Engineer: The target is a LysR substrate-binding domain-containing protein from Streptosporangiaceae, and the binder is a 75-residue minibinder.

Target sequence: MPSFVTALGDRRFDLALAYLPFGDQAAWDVVDARADRVVQVLTSAYAAPDGPRPPLPDRPRLILGWHPTGRWHTPEEVSAAALELAFSGDDAVLGVTRPWGDRPA

Starting design: QLYELVSFKTDGAISYLVKENKDGIIAEIVDREKDISILFLVNASPLKSPESRKTILKIIKSMLKLVAERIKKSP

Predicted starting complex, target first:
């Protein structure tokens, strides 16, 4: 069980924004059960040509691509995108994910 | 696994909580008057660098600020 399960207890939230790059499906399911709305924040790997499927298919997702100028986004840019998605409820990609070869290190 | 407190702040009816352990970060913002509760959850590998954790904390801090501003503007 993920360590955050004990910390959350039986509490419910109106909204959860979760970034669980190393979480298994059980970890994602815990978040899904404890919030009315969930935003899945996912790495650019979820946009790779044969990348993984989102763990919560019925919940909106934010895929963190890279800036068109070839850098990763600032914390302020990521935060603004996540907030916009939290209110819109629509799937989004921050930045670009193609061509895949341009992904920064 | 116990989470250690990073910060706890209040601004009227709004409270902000950030806590962390080796596995991740939990942040919460709660408005008791408007009955709003928002969770920010990061579960990162303990093998992640300290620099990556600092970046994630900056993202969370920025998010808490933006959310609090939005809550204050809500009717």

How does the binder sit?

Analyst: Binder residues 37 to 43 form a strand that pairs with target D14 to Y19, while a binder helix lies along the target helix running from P75 to F87. All structures and outcomes here are computed rather than measured, so real binding may differ.

Engineer: The first step is F40W with S62R. Binder F40 rests on target L17, and S62 hydrogen-bonds to target S79. What happens?

Analyst: The pair ranks far lower than the start. W40 still meets L17, while R62 trades the hydrogen bond for contact with target E76. Tryptophan may be too bulky here, but the two effects aren't separated.

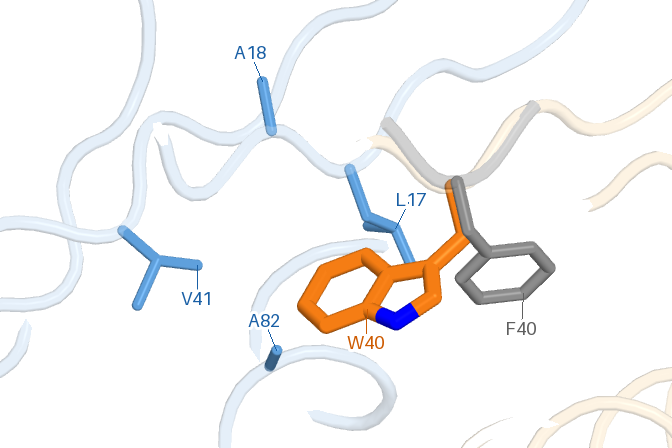
Close-up of F40W with target L17, A18, V41 and A82, showing the old side chain gray, the new one orange and target residues blue. Only one of the repeated predictions is pictured each time, with dashes for its possible hydrogen bonds; the discussion ignores those that don't recur across predictions.

Engineer: What about L39Y and I59P? L39 touches target L8, F13 and A16 from the paired strand; I59, in the helix, touches target P75 and V78.

Analyst: They are predicted to destabilize the complex greatly, and the binder can't be placed reliably. Tyrosine could crowd leucine's site, and proline, lacking a backbone NH, could disrupt the helix.

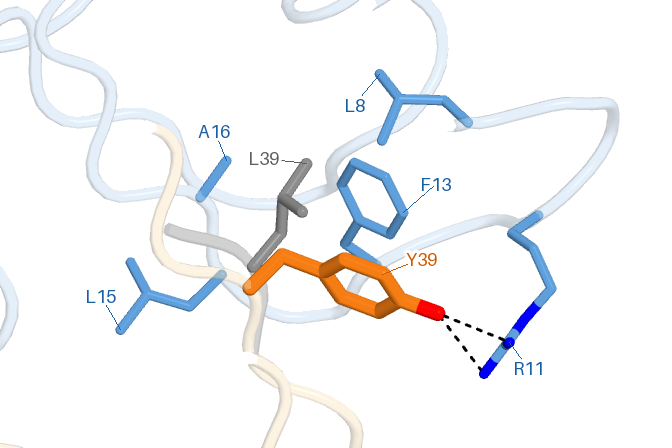
Close-up of L39Y with target L8, R11, F13, L15 and A16.

Engineer: Next is T55Y with S62R. T55, in the helix, only grazes target P75, and S62 bonds to target S79.

Analyst: This ranks higher and becomes the working design. Y55 lies against target W72 and P75 and hydrogen-bonds to the H73 backbone; R62 rests on S79. The ring plausibly covers surface threonine can't reach, though the credit belongs to the pair.

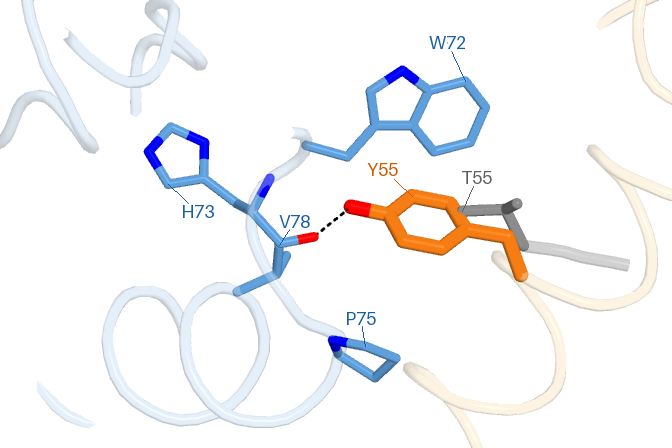
Close-up of T55Y with target W72, H73, P75 and V78.

Engineer: And D23E with F40W? Loop residue D23 now just brushes target S3, while F40 sits on target L17.

Analyst: The result ranks far below the working design. E23 hydrogen-bonds to S3 and W40 retains L17, so these contacts don't explain the drop. Two large losses share F40W, making it the likelier cause.

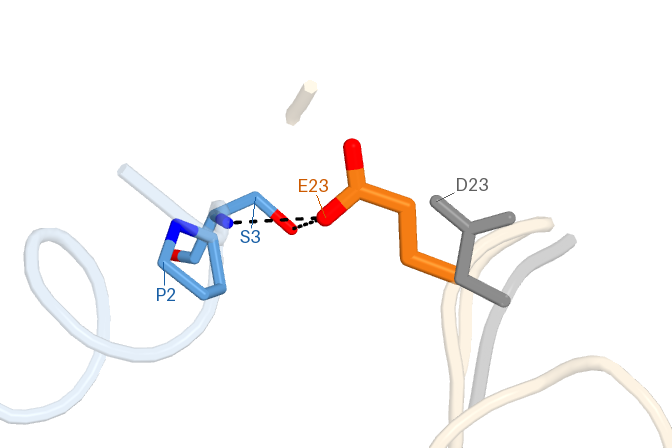
Close-up of D23E with target P2 and S3.

Engineer: How do I26V and L41V fare? Both strand residues touch target F4, and L41 also reaches target A18 and L20.

Analyst: They rank lower. V26 hardly reaches F4, and V41 keeps F4 and the backbone pairing but loses A18 and L20. The shorter side chains probably leave this hydrophobic patch underfilled.

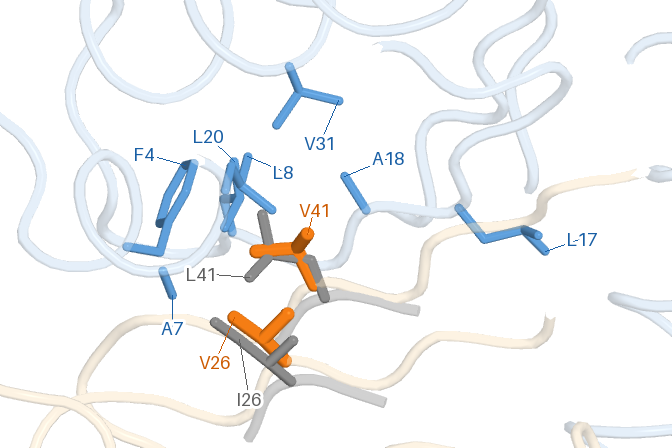
Close-up of L41V and I26V with target F4, A7, L8, L17, A18, L20 and V31.

Engineer: Take S37K and V42W. S37 touches target F13 and hydrogen-bonds with target D14 and L15; V42 leans on target Y19.

Analyst: The ranking holds about level, so neither is kept. K37 retains F13 and backbone bonds to D14 but loses the other bonds. W42 spans target L17 and Y19, while binder F40 loses L17. Gains and losses may cancel.

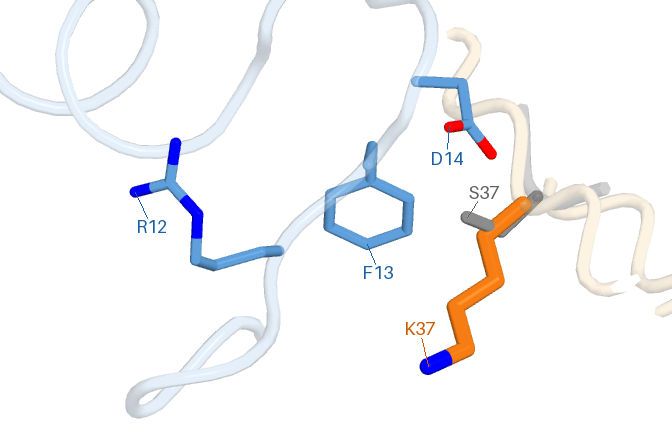
Close-up of S37K with target R12, F13 and D14.

Engineer: Now Y55K and I59Y. Y55 contacts target W72, H73 and P75, and I59 covers target P75 and V78.

Analyst: A large destabilization is predicted. K55 keeps only W72. Y59 touches P75 and bonds to the target backbone at H73 and T74, but leaves V78. Those polar contacts may be poor substitutes for isoleucine's compact fit.

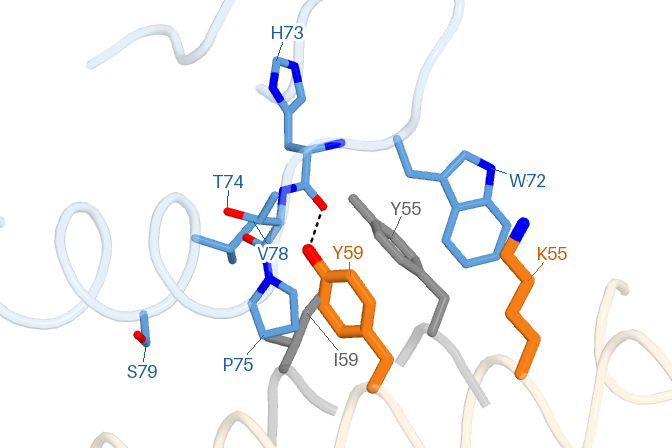
Close-up of I59Y and Y55K with target W72, H73, T74, P75, V78 and S79.

Engineer: What of I59D with M63Y? I59 sits on target P75 and V78, and M63, one helical turn along, on target S79 and A82.

Analyst: That combination ranks much lower. D59 loses its packing and approaches target E76, likely repelling it. Y63 keeps S79 and bonds to the E76 backbone but misses A82. Both add polarity where hydrophobic side chains seem better suited.

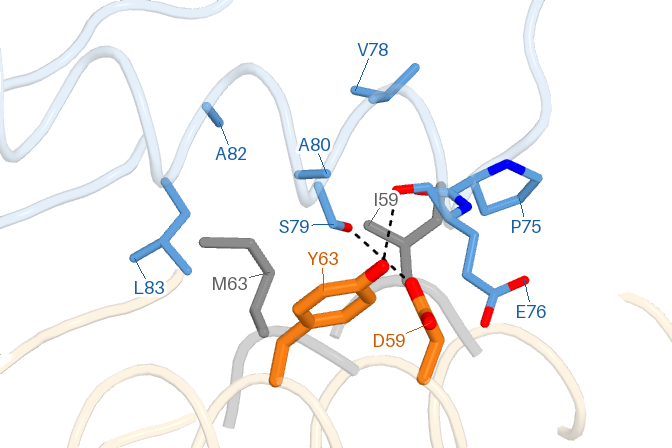
Close-up of M63Y and I59D with target P75, E76, V78, S79, A80, A82 and L83.

Engineer: Then I38M and N43S? I38 touches target L15; N43 touches target F4 and pairs with the target Y19 backbone.

Analyst: The rank is essentially unchanged, and the working design stays. M38 still meets L15. S43 keeps the pairing, touches target L20 and bonds to the P21 backbone. Strand pairing uses main-chain atoms, which may explain the tolerance.

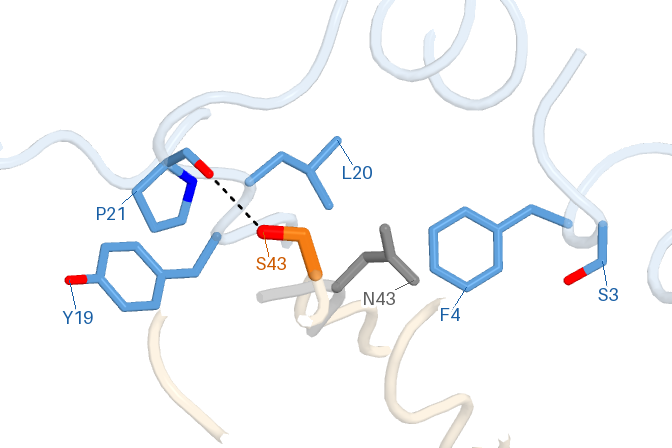
Close-up of N43S with target S3, F4, Y19, L20 and P21.

Engineer: Consider Y55S and M63S. Y55 lies by target W72, H73 and P75, and M63 by target S79 and A82.

Analyst: Together they are predicted to destabilize the complex sharply. Both serines scarcely reach the target, and binder I59 loses target V78. Shrinking both side chains probably strips too much packing from the helix.

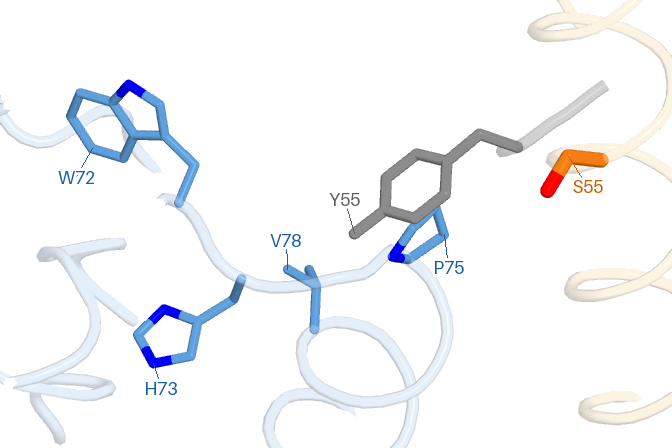
Close-up of Y55S with target W72, H73, P75 and V78.

Engineer: What follows from I26T and R70H? I26 rests on target F4, and R70, in the helix, on target F87.

Analyst: The design ranks lower. Both contacts survive, although binder Y3 loses target F4. Threonine's hydroxyl may suit that hydrophobic patch poorly, but histidine could contribute too.

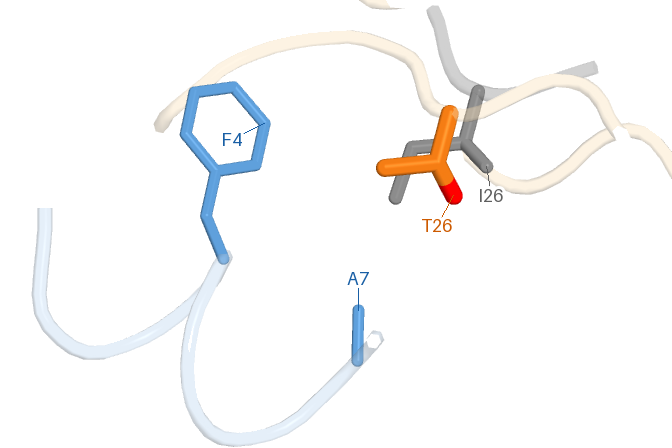
Close-up of I26T with target F4 and A7.

Engineer: How about D35N and M63F? D35, on the paired strand, skims target D14, while M63 contacts target S79 and A82.

Analyst: These are predicted to stabilize the complex, and both join the working design. F63 touches target L17, A82 and L83, apparently filling the hydrophobic space between the target's strand and helix. N35 remains marginal, but losing a negative charge near D14 could also help.

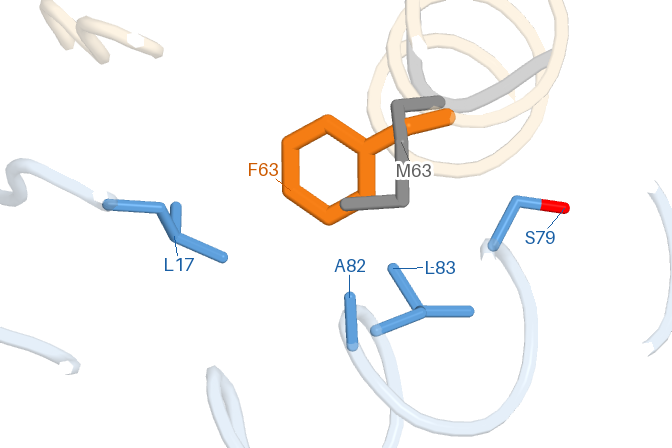
Close-up of M63F with target L17, S79, A82 and L83.

Engineer: Next come N21G and L39N. Strand residue N21 hydrogen-bonds to target S3, and L39 nestles among target L8, F13 and A16.

Analyst: The rank falls steeply. G21 makes no lasting contact. N39 keeps the backbone pairing and F13 but loses L8 and A16. A polar amide is probably costly in this hydrophobic site, and glycine may loosen its strand.

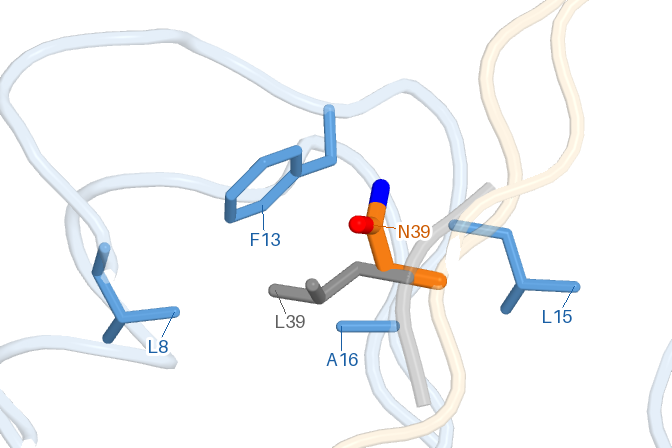
Close-up of L39N with target L8, F13, L15 and A16.

Engineer: And F63Q with V67L? F63 sits against target L17, A82 and L83; V67, further along the helix, hardly meets L83.

Analyst: This ranks far lower. Q63 touches only target S79. L67 does reach L83, but that seemingly can't make up for the ring's lost hydrophobic packing.

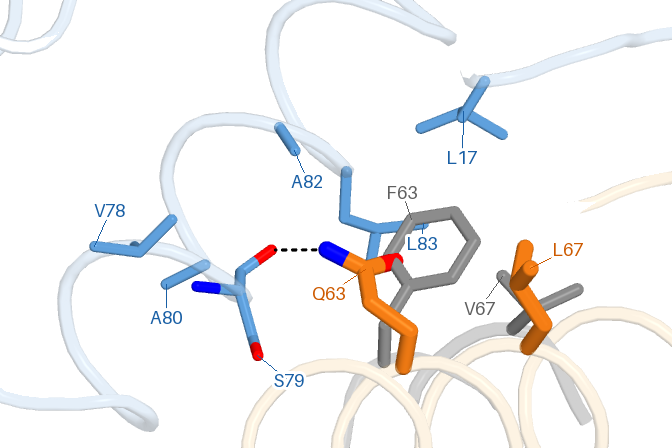
Close-up of F63Q and V67L with target L17, V78, S79, A80, A82 and L83.

Engineer: What do N21S and E28Q do? N21 bonds to target S3, and strand residue E28 forms a salt bridge with target R11 and touches F13.

Analyst: They rank about the same and aren't adopted. S21 loses S3, while Q28 hydrogen-bonds to R11 and keeps F13. Neither the S3 bond nor the charge appears essential, which points toward L39N in the earlier N21G pair.

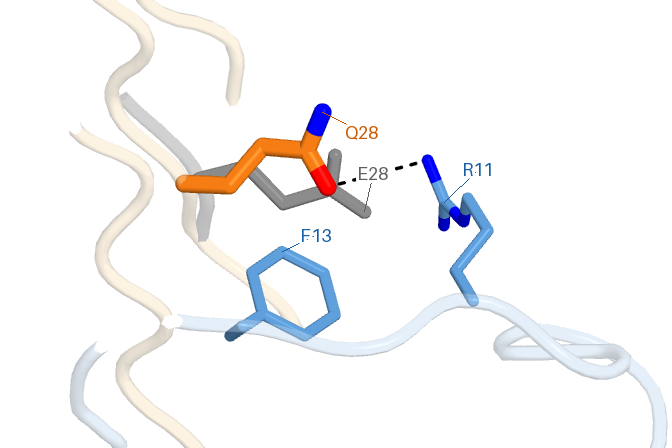
Close-up of E28Q with target R11 and F13.

Engineer: Suppose Y55T and R62N. Y55 contacts target W72, H73 and P75, and R62 lies on target S79.

Analyst: The ranking barely moves, and the working design stands. Both replacements only graze the target, though binder I59 gains a backbone hydrogen bond to S79. The contacts don't fully explain this; with F63 present, the helix may depend less on Y55 and R62.

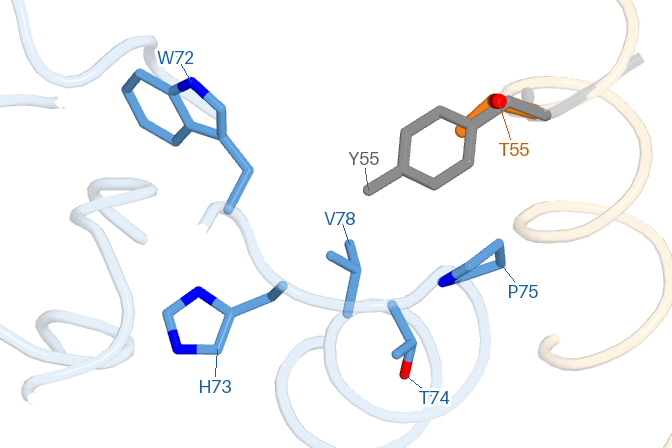
Close-up of Y55T with target W72, H73, T74, P75 and V78.

Engineer: What about V42A and P46I? V42 touches target Y19, and loop residue P46 touches target Y19 and P21.

Analyst: That variant ranks lower. A42 makes only glancing contact, while I46 keeps both partners. Weaker packing on Y19 or the loss of proline's rigidity could be responsible.

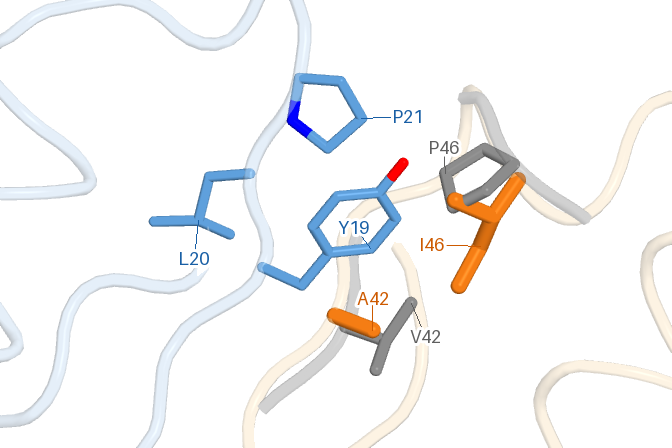
Close-up of P46I and V42A with target Y19, L20 and P21.

Engineer: Which design is best overall?

Analyst: The one carrying D35N, T55Y, S62R and M63F. It ranks far higher than the start, and its interface is predicted with confidence.

Final design: QLYELVSFKTDGAISYLVKENKDGIIAEIVDREKNISILFLVNASPLKSPESRKYILKIIKRFLKLVAERIKKSP

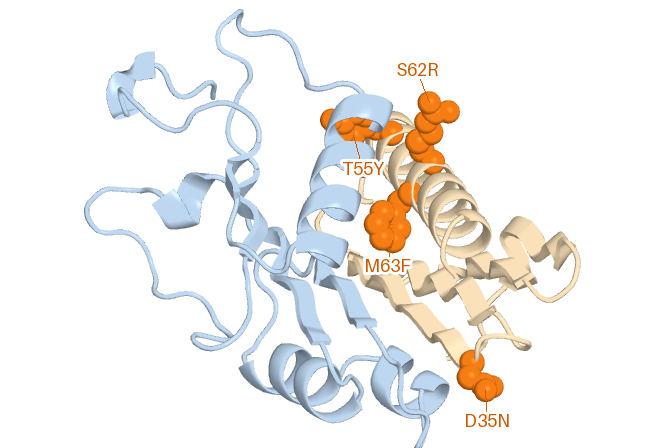
The whole final complex, with the target pale blue, the binder pale orange and side chains that differ from the start as orange spheres.

Engineer: So what does this target want from a binder?

Analyst: The predictions favor a strand paired with target D14 to Y19 and a hydrophobic helix face beside it, though paired changes leave individual roles inferred. On the binder's strands, they favor leucine at 39 against target L8, F13 and A16, I26 and L41 over target F4, phenylalanine at 40 on target L17, and at least valine's bulk at 42.

On the helix, they favor isoleucine at 59 on target P75 and V78, and phenylalanine at 63 against target L17, A82 and L83. Y55 and R62 help as a pair but appear replaceable later, and positions 21, 28, 37, 38 and 43 tolerate some change. The predictions argue against tryptophan at 40, tyrosine or asparagine at 39, proline, tyrosine or negative charge at 59, and polar side chains at 63.